Q: Let's work through one set of designs. The target is a HEAT repeat protein from Paenibacillaceae, and the binder is a 91-residue minibinder built from helices. The target sequence is: MSGTADLDFELKMCGKKVYVTYFELWDKPGFNDRPVREQMRQTGKDEGGIRMCIQAARRIAESGLQREALKVIANSPRVDPAARDKARVLLRS
The starting binder sequence is: MLSNEELKEKILELAEKKDYEKLFELFKKEFGVELKEDLPYYLLRYFFGDPDDEEDEAYKEVAKLIKEGFKNGEDPRDVVEKAVELILKNQ

A model of the two together, with the target as the first chain:
Amino acid sequence: MSGTADLDFELKMCGKKVYVTYFELWDKPGFNDRPVREQMRQTGKDEGGIRMCIQAARRIAESGLQREALKVIANSPRVDPAARDKARVLLRS
Amino acid sequence: MLSNEELKEKILELAEKKDYEKLFELFKKEFGVELKEDLPYYLLRYFFGDPDDEEDEAYKEVAKLIKEGFKNGEDPRDVVEKAVELILKNQ
Repeated sequence: MSGTADLDFELKMCGKKVYVTYFELWDKPGFNDRPVREQMRQTGKDEGGIRMCIQAARRIAESGLQREALKVIANSPRVDPAARDKARVLLRS
Repeated sequence: MLSNEELKEKILELAEKKDYEKLFELFKKEFGVELKEDLPYYLLRYFFGDPDDEEDEAYKEVAKLIKEGFKNGEDPRDVVEKAVELILKNQ
């Protein structure tokens, strides 16, 4: 089906570290994006980049791939070690 | 649906033809892009993004060009064109 979420593509758009950093704010389908948008603005990220990350996280959640995303990140040897460790903690939940 | 290789070829074809309306429609259809002004960010991440790197490092210079172009009141079409040309040069 055209437009079906490709997890590797979505993690590329969002960034693996970014996805895990804000996981608790965008892991549920239908999440409210205002809180995560405000936190991302405080890091100096521009609005276009913020929208792109949020849209990717939303597509992951709507496709039910949140846990698969965490597994990919947990097994990514070059990703920031703190992000990898957090992904492993979240998977144990 | 298009394979990843077929999709990349179509994106490059449309970018070389400077058919930014069709390029936007392709990204809208395939990736859910909602705003035409965000297309340069998606193109930047599509061609230069490395999900394993520190976020945003790969595209800072191109993103600055895009941001300043819009801030300076440049025609959005011209800003998209410059971003696409820079992205393609670094392929």
Where on the target does the binder sit?

A: Mostly on a helical face. Target Phe9, Met13 and Met52 form a greasy patch, ringed by polar and charged residues: Lys12, Asp46, Arg51 and Gln55, with Gly48 close by. On the binder, Phe31 from helix 2 and Tyr46 from helix 3 pack on Phe9. Helix 3 also supplies Asp38, Tyr41, Tyr42 and Arg45, while Leu35 lies in the loop just before it. Structures and binding changes here are all computed, and no experiment has confirmed them.

Q: The starting design is the first working design, then. Trial 1 is F31L/P51K. Phe31 packs on target Phe9, and Pro51, in a loop, has no steady target contact. Should this variant bind worse than the working design?

A: Yes, far worse, by prediction. The model doesn't settle on a trustworthy placement, so the new contacts can't be read. One possible reason is that leucine loses the flat ring that phenylalanine sets against Phe9, but the lysine at 51 arrives with it and may share the blame. The working design stays as it is.

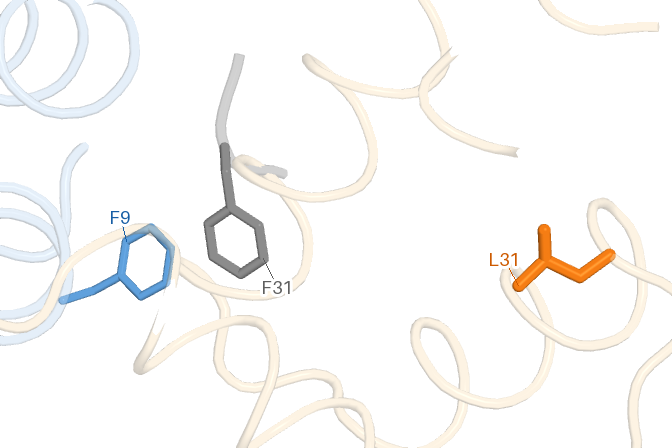
Close-up of F31L laid onto the earlier design's pose, with the old side chain in gray, the new one in orange and target Phe9 in blue. Only one of the repeated predictions is pictured each time, with dashes for its possible hydrogen bonds; the text follows the consensus of the predictions, so the two can differ.

Q: Trial 2 is E34K/Y42V/P51D. Glu34, in a loop, only grazes target Gln55. Tyr42 packs on Met13 and Met52 and hydrogen-bonds to Gln55. Pro51 is free of the target. Does this variant gain or lose affinity?

A: It is predicted to lose affinity, by a large margin, and again no reliable pose emerges. Valine is smaller than tyrosine and has no hydroxyl, so it probably can't replace both the packing and the hydrogen bond. The trial doesn't separate that from the other two mutations. The working design is unchanged.

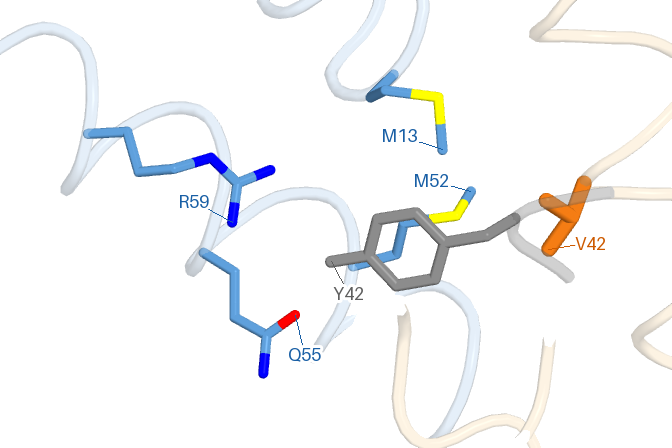
Close-up of Y42V, with target Met13, Met52, Gln55 and Arg59 drawn.

Q: Trial 3 is L43P/P51E/E81K. Leu43 is in helix 3, Pro51 in a loop and Glu81 in helix 5, and none has a steady target contact. Do these mutations strengthen binding?

A: No, binding is expected to get much weaker, with no dependable placement to inspect. Proline tends to break helices, so L43P may disturb the helix that carries the key tyrosines. That is an inference about one mutation of three. The starting design remains the working design.

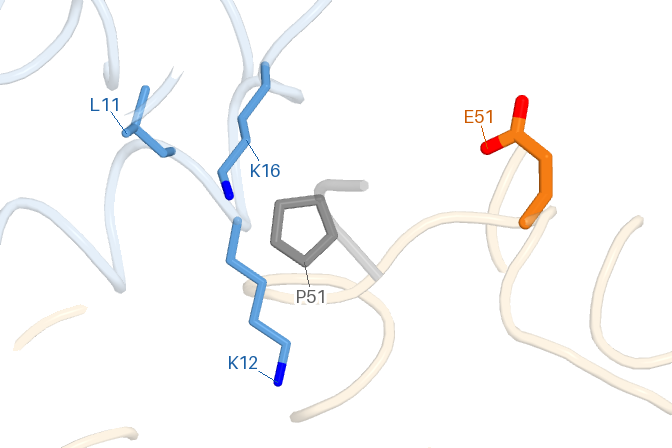
Close-up of P51E laid onto the earlier design's pose, with target Leu11, Lys12 and Lys16 drawn.

Q: Trial 4 is D38S/Y41F/P51L. Asp38 forms a salt bridge with target Arg51. Tyr41 hydrogen-bonds to Asp46 and packs on Asp46, Gly48 and Met52. Pro51 touches nothing steadily. Is this a favourable change?

A: No, it is predicted to be strongly unfavourable, and the model gives no pose worth reading. Serine has no charge to pair with Arg51, and phenylalanine has no hydroxyl for Asp46, so two polar links are probably lost. Which loss matters more can't be told. The working design stands.

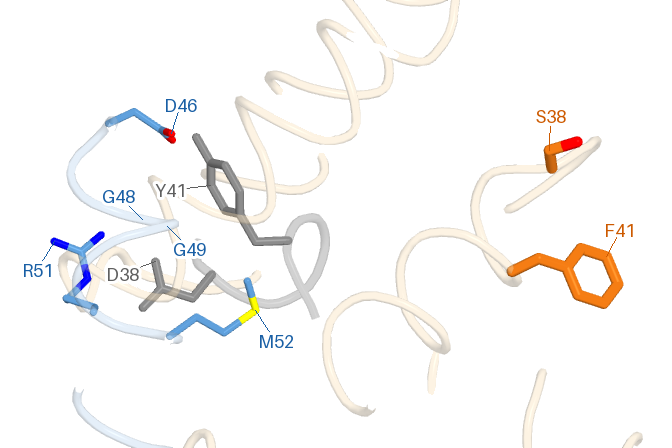
Close-up of Y41F and D38S laid onto the earlier design's pose, with target Asp46, Gly48, Gly49, Arg51 and Met52 drawn.

Q: Trial 5 is Y41L/E55H. It returns to Tyr41, with the same contacts as before, and adds Glu55, a loop residue with no steady target contact. Should this variant bind worse than the working design?

A: Yes, worse, according to the prediction, though the drop is plain rather than large. The variant's pose is again uncertain. Leucine is greasy but has neither ring nor hydroxyl, so it likely gives up the bond to Asp46. E55H could contribute too. The working design is kept.

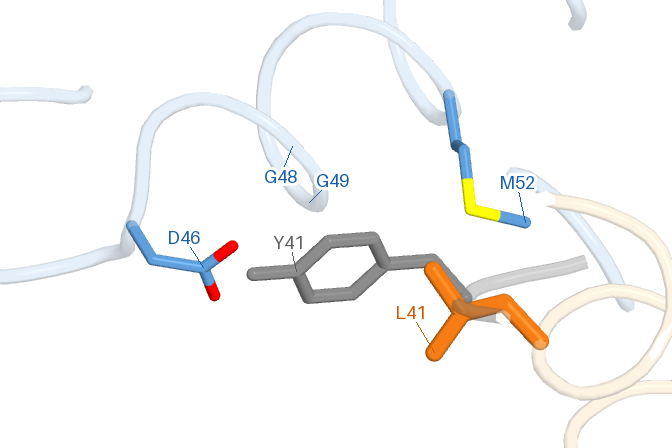
Close-up of Y41L, with target Asp46, Gly48, Gly49 and Met52 drawn.

Q: Trial 6 is E55Q/K67Y. Glu55 has no steady contact, and Lys67, in helix 4, just grazes target Asp46. Does the variant gain or lose affinity?

A: It is predicted to lose a great deal, without a confident placement. Swapping lysine for tyrosine removes a positive charge near the acidic Asp46, which may hurt. But that contact is slight to begin with, so the contacts don't really explain so large a drop. The working design doesn't change.

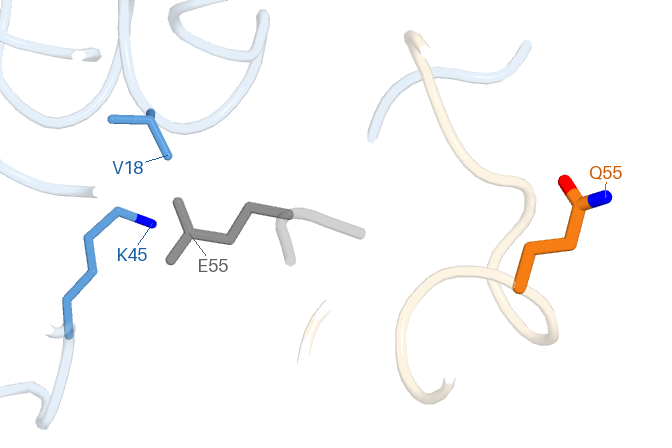
Close-up of E55Q laid onto the earlier design's pose, with target Val18 and Lys45 drawn.

Q: Trial 7 is E21D/Y46L/E55D. Tyr46 packs on target Phe9, while Glu21, in helix 2, and Glu55 have no steady contact. Does this strengthen binding?

A: No, much weaker binding is predicted, and the new interface can't be read. The likeliest contributor is Y46L, since leucine has no aromatic ring to offer Phe9. The two acid-for-acid swaps keep their charge, but they aren't tested apart from it. The starting design is still the one to beat.

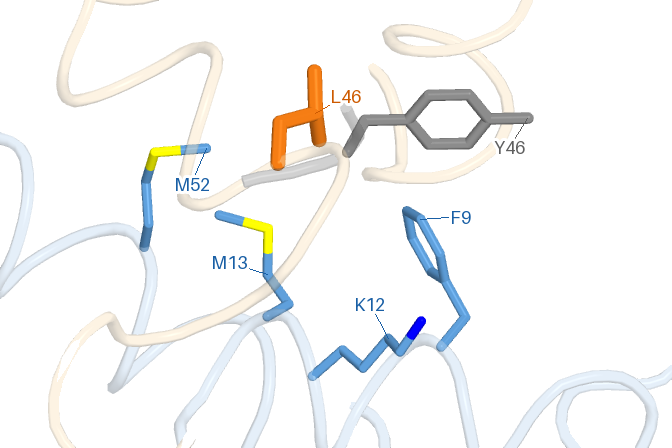
Close-up of Y46L, with target Phe9, Lys12, Met13 and Met52 drawn.

Q: Trial 8 is E30Y/D53E/K60E. Glu30, in helix 2, and Lys60, in helix 4, have no steady target contact. Asp53, in a loop, lightly touches Arg78. Is this a favourable change?

A: Yes, the prediction is strongly favourable, and this variant becomes the working design. Glu53 now forms a salt bridge with target Lys16, packs on Lys16, Arg78 and Val79, and makes a hydrogen bond to Arg78 through its own backbone. The neighbouring binder residue Glu54 gains a salt bridge with Arg78, and Tyr41 adds packing on Gly49. Tyr30 only brushes Arg59, and Glu60 touches nothing. Glutamate's longer acidic side chain plausibly suits this basic edge, but the whole pose shifts and the three mutations come together, so none can take sole credit.

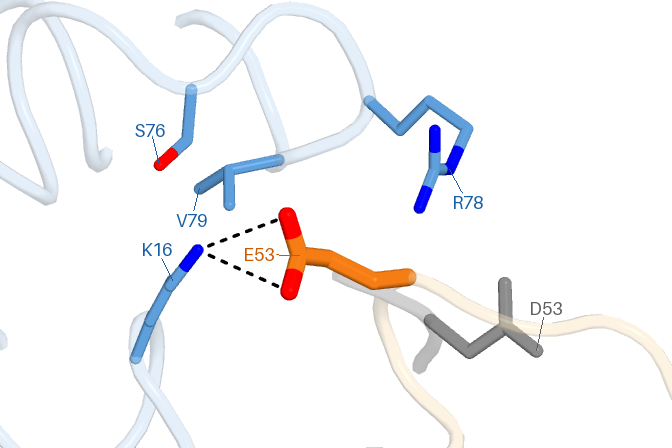
Close-up of D53E, with target Lys16, Ser76, Arg78 and Val79 drawn.

Q: Trial 9, on that new working design, is D38N/D50L. Asp38 has its salt bridge with Arg51. Asp50, in a loop, packs on Gly15 and its side chain hydrogen-bonds to the backbone of Lys16. Should the variant bind worse than the working design?

A: Yes, far worse, as modelled, with no settled pose. Asparagine is close to aspartate in size but uncharged, and leucine can't hydrogen-bond through its side chain. Losing both polar contacts is a reasonable explanation, though the shares are unknown. The trial 8 design stays.

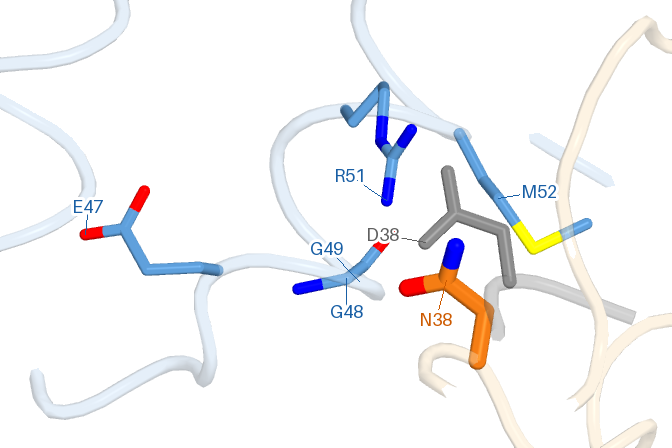
Close-up of D38N, with target Glu47, Gly48, Gly49, Arg51 and Met52 drawn.

Q: Trial 10 is N4K/L35R/E55P. Asn4, in helix 1, lightly touches target Ala5. Leu35 packs on Arg51. Glu55 is still without a steady contact. Does the variant gain or lose affinity?

A: It is predicted to gain affinity, by a large margin, and it takes over as the working design. Lys4 forms a salt bridge with target Asp6, a sensible pairing of opposite charges. Arg35 still packs on Arg51 despite the like charges, and Pro55 makes no steady contact. Some contacts go: Glu37's salt bridge with Arg51 and Asp52's packing on Lys17. The contacts alone don't explain the size of the gain or which mutation drives it.

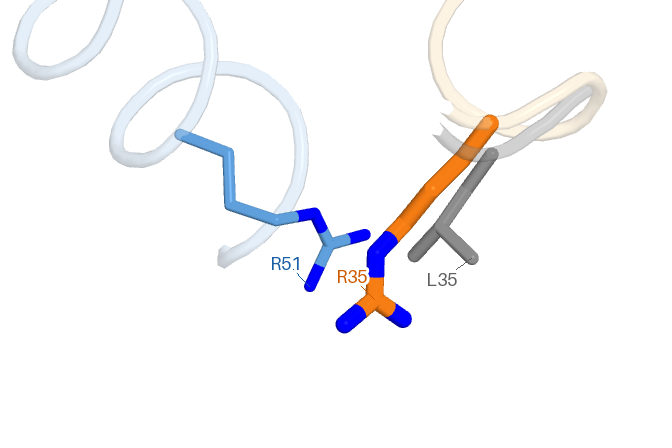
Close-up of L35R, with target Arg51 drawn.

Q: Trial 11 is E34W/Y42D/E53F. Glu34 grazes Gln55, Tyr42 packs on Met13 and Met52, and Glu53 has its salt bridge with Lys16 plus packing on Lys16, Arg78 and Val79. Does this strengthen binding?

A: No, binding is predicted to become much weaker, with no reliable placement. Aspartate puts a charge against two greasy methionines, and phenylalanine removes a charge beside a lysine, so both swaps look mismatched to their surroundings. The trial can't rank them or clear E34W. The trial 10 design is kept.

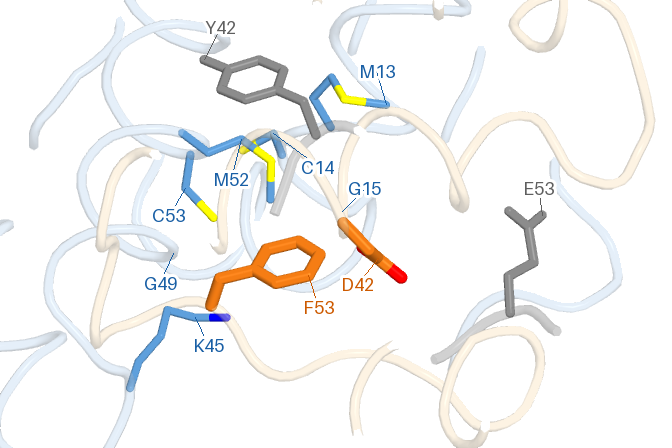
Close-up of E53F and Y42D laid onto the earlier design's pose, with target Met13, Cys14, Gly15, Lys45, Gly49, Met52 and Cys53 drawn.

Q: Trial 12 is Y46F/D50S/E53D. Tyr46 packs on Phe9. Asp50 packs on Gly15 and bonds to the backbone of Lys16. Glu53 has the contacts just described. Is this favourable?

A: No, strongly unfavourable by prediction, though this time the pose is readable. Phe46 keeps its packing on Phe9 and adds a backbone hydrogen bond to Lys12. Ser50 merely skims Lys12, Cys14 and Gly15. Asp53 loses the salt bridge and reaches the backbones of Lys16 and Lys17 instead. Asp52 gains a salt bridge with Lys45, but Tyr41 loses its hydrogen bond to Asp46. The shorter side chains at 50 and 53 may be what weakens the grip. The working design is unchanged.

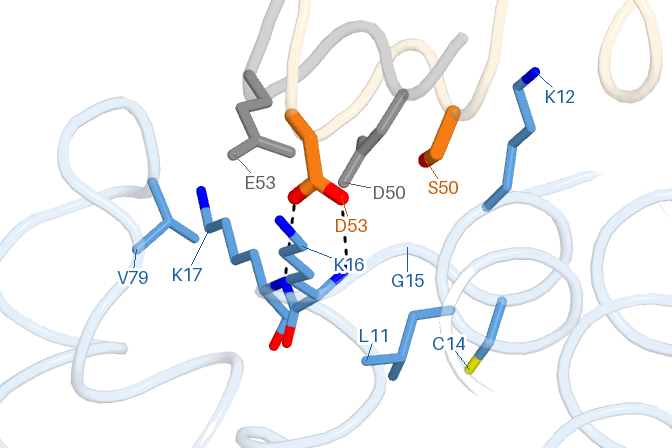
Close-up of E53D and D50S, with target Leu11, Lys12, Cys14, Gly15, Lys16, Lys17 and Val79 drawn.

Q: Trial 13 is E16K/R77Y. Glu16 is in helix 1 and Arg77 in helix 5, and neither has a steady target contact. Should this variant bind worse than the working design?

A: No, it should bind better, the prediction says, by a plain margin. It becomes the working design. Lys16 and Tyr77 still don't touch the target. The gains appear elsewhere: Glu34 forms a salt bridge with Arg51, Tyr42 adds a hydrogen bond to Arg59, and Lys67 packs on Asp46. How two such remote mutations produce this isn't clear from the contacts.

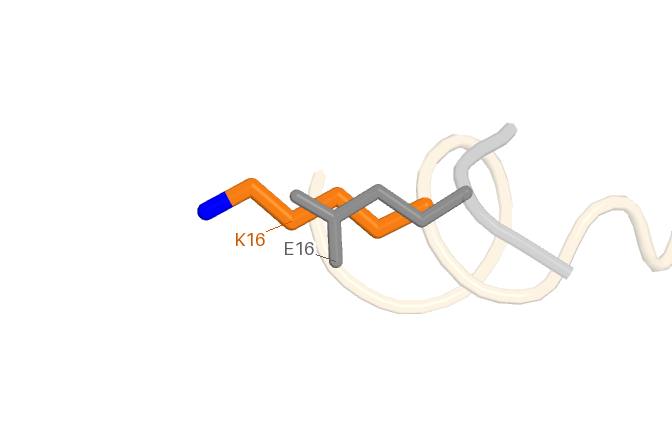
Close-up of E16K, where no target residue is close enough to be drawn.

Q: Trial 14 is E57K/A63E. Both residues are in helix 4, and neither has a steady target contact. Does the variant gain or lose affinity?

A: Neither; predicted affinity is about the same, so the trial 13 design is retained. Lys57 stays clear of the target. Glu63 comes near Asp46, an unhelpful meeting of two negative charges. Lys4 loses its salt bridge with Asp6, while Tyr46 gains a backbone hydrogen bond to Lys12. Perhaps these small changes offset one another.

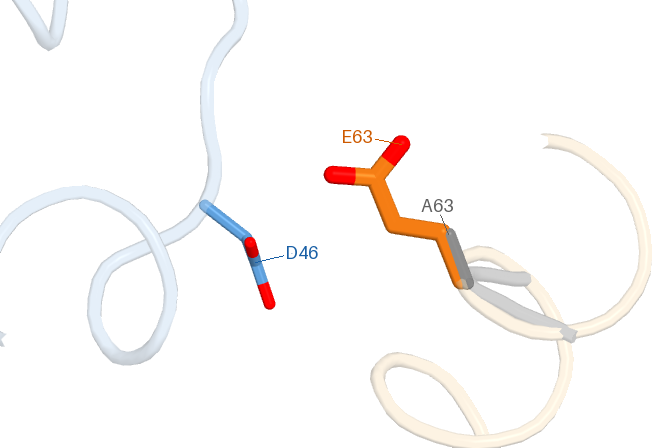
Close-up of A63E, with target Asp46 drawn.

Q: Trial 15 is R35H/Y41E/D52E. Arg35 packs on Arg51. Tyr41 hydrogen-bonds to Asp46 and packs on Asp46, Gly48, Gly49 and Met52. Asp52, in a loop, packs on Lys17. Does this strengthen binding?

A: No, the prediction is much weaker binding. His35 still packs on Arg51, but Glu52 only skims Lys17 and Arg78. Glu41 keeps Met52 and bonds to the backbone of Gly49, yet sits near Asp46 with the same negative charge, a likely penalty. Glu34's salt bridge with Arg51 and Tyr42's bond to Arg59 also disappear. The working design holds.

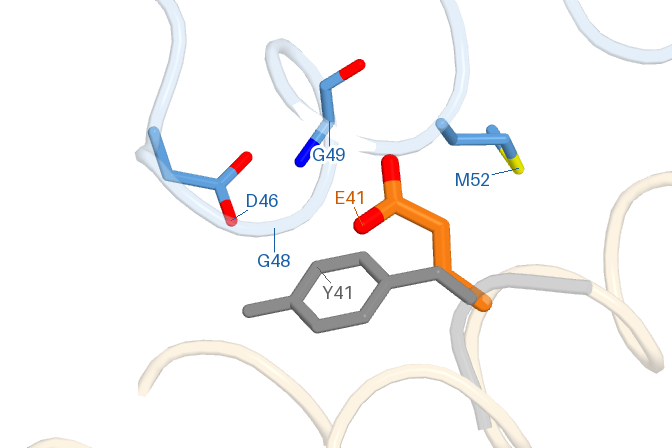
Close-up of Y41E, with target Asp46, Gly48, Gly49 and Met52 drawn.

Q: Trial 16 is Y42F/E53D/N90A. Tyr42 packs on Phe9, Met13 and Met52 and hydrogen-bonds to Gln55 and Arg59. Glu53 has its salt bridge with Lys16 and its packing on Lys16, Arg78 and Val79. Asn90, in helix 5, has no steady contact. Is this favourable?

A: No, it is predicted to be strongly unfavourable. Phe42 keeps all the packing but neither hydrogen bond, as expected without the hydroxyl. Asp53 again trades the salt bridge for bonds to the backbones of Lys16 and Lys17. Asp50 and Asp52 each gain a salt bridge with Lys45, which evidently doesn't compensate. Ala90 touches nothing. The trial 13 design remains in place.

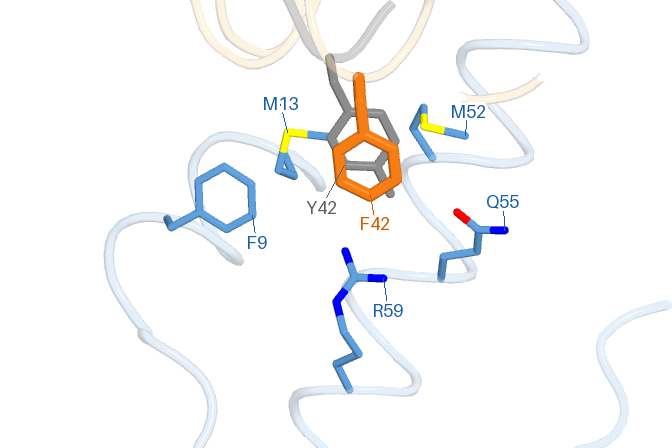
Close-up of Y42F, with target Phe9, Met13, Met52, Gln55 and Arg59 drawn.

Q: Trial 17 is K16E/Y46L/E53D. Lys16 has no steady target contact. Tyr46 now lightly touches Phe9, Lys12 and Met13. Glu53 is as before. Should this variant bind worse than the working design?

A: Yes, far worse, by prediction. Glu16 remains clear of the target, Leu46 is left with a backbone hydrogen bond to Lys12, and Asp53 barely meets Arg78. Lys4 loses its salt bridge with Asp6, and Tyr42 loses its packing on Phe9 and its bond to Arg59. The shorter acid at 53 probably falls short of Lys16, but the three effects can't be separated. The working design stays.

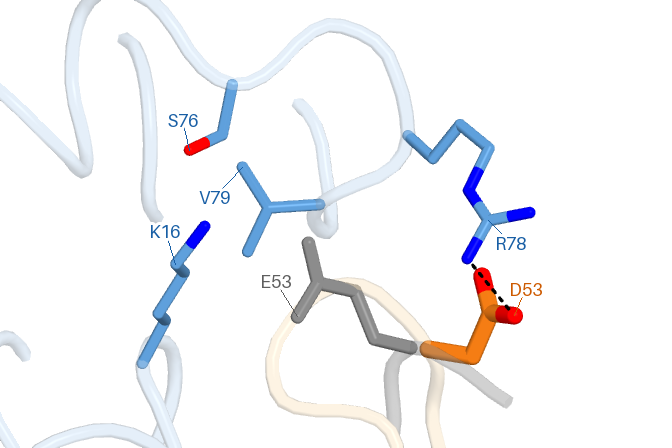
Close-up of E53D, with target Lys16, Ser76, Arg78 and Val79 drawn.

Q: Trial 18 is F31W/Y41E/Y42Q. Phe31 packs on Phe9, and Tyr41 and Tyr42 have the packing and hydrogen bonds already described. Does the variant gain or lose affinity?

A: It is predicted to lose a great deal. Trp31 packs on Phe9 and Met13 and adds a backbone hydrogen bond to Arg59. Glu41 keeps only Met52 and sits near the like-charged Asp46. Gln42 also keeps only Met52. Losing two aromatic rings from the centre probably outweighs what tryptophan adds. The working design is not replaced.

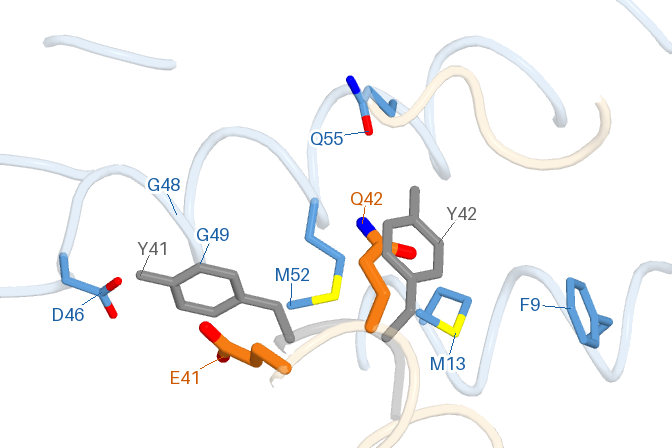
Close-up of Y42Q and Y41E, with target Phe9, Met13, Asp46, Gly48, Gly49, Met52 and Gln55 drawn.

Q: Which design comes out on top overall?

A: The trial 13 design, predicted to bind far better than the start. It carries N4K, E16K, E30Y, L35R, D53E, E55P, K60E and R77Y. Its sequence is: MLSKEELKEKILELAKKKDYEKLFELFKKYFGVERKEDLPYYLLRYFFGDPDEEPDEAYEEVAKLIKEGFKNGEDPYDVVEKAVELILKNQ

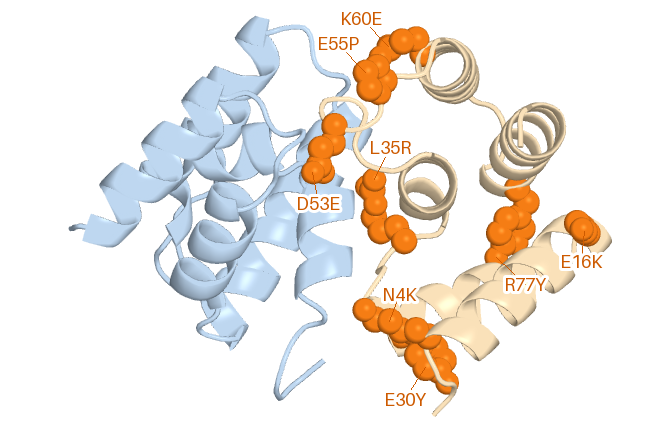
The whole final complex, with the target in pale blue, the binder in pale orange and the side chains that differ from the start as orange spheres.

Q: So what does this target want from a binder?

A: The predictions favor aromatic residues with hydroxyls at the centre of helix 3. Tyr41 serves Asp46, the glycines and Met52; phenylalanine, leucine and glutamate there all come in losing sets. Tyr42 covers Phe9, Met13 and Met52 while bonding to Gln55 and Arg59; valine, aspartate, phenylalanine and glutamine all accompany losses. Phe31 and Tyr46 add aromatic packing around Phe9, though their replacements are never tested alone.

Around that core, the target's basic residues favor acids. Asp38 and Glu34 pair with Arg51, Asp50 holds the backbone of Lys16, and Glu53 pairs with Lys16. Length seems to matter at 53: glutamate arrives with a large gain, and all three sets that shorten it to aspartate fall far behind, always with other mutations present. Near the target's own acids, lysine fits better, as at 67 beside Asp46. Lys4 can pair with Asp6, but trial 14 loses that link at no predicted cost.

What to avoid is a negative charge at 41, a small or charged residue at 42, and the loss of acids facing Lys16 and Arg51. Pro51 deserves caution too: every set that changes it does far worse, for reasons the contacts don't show. Finally, Arg35 beside Arg51 and the remote changes at 16 and 77 belong to winning sets, so a simple reading of contacts doesn't capture everything.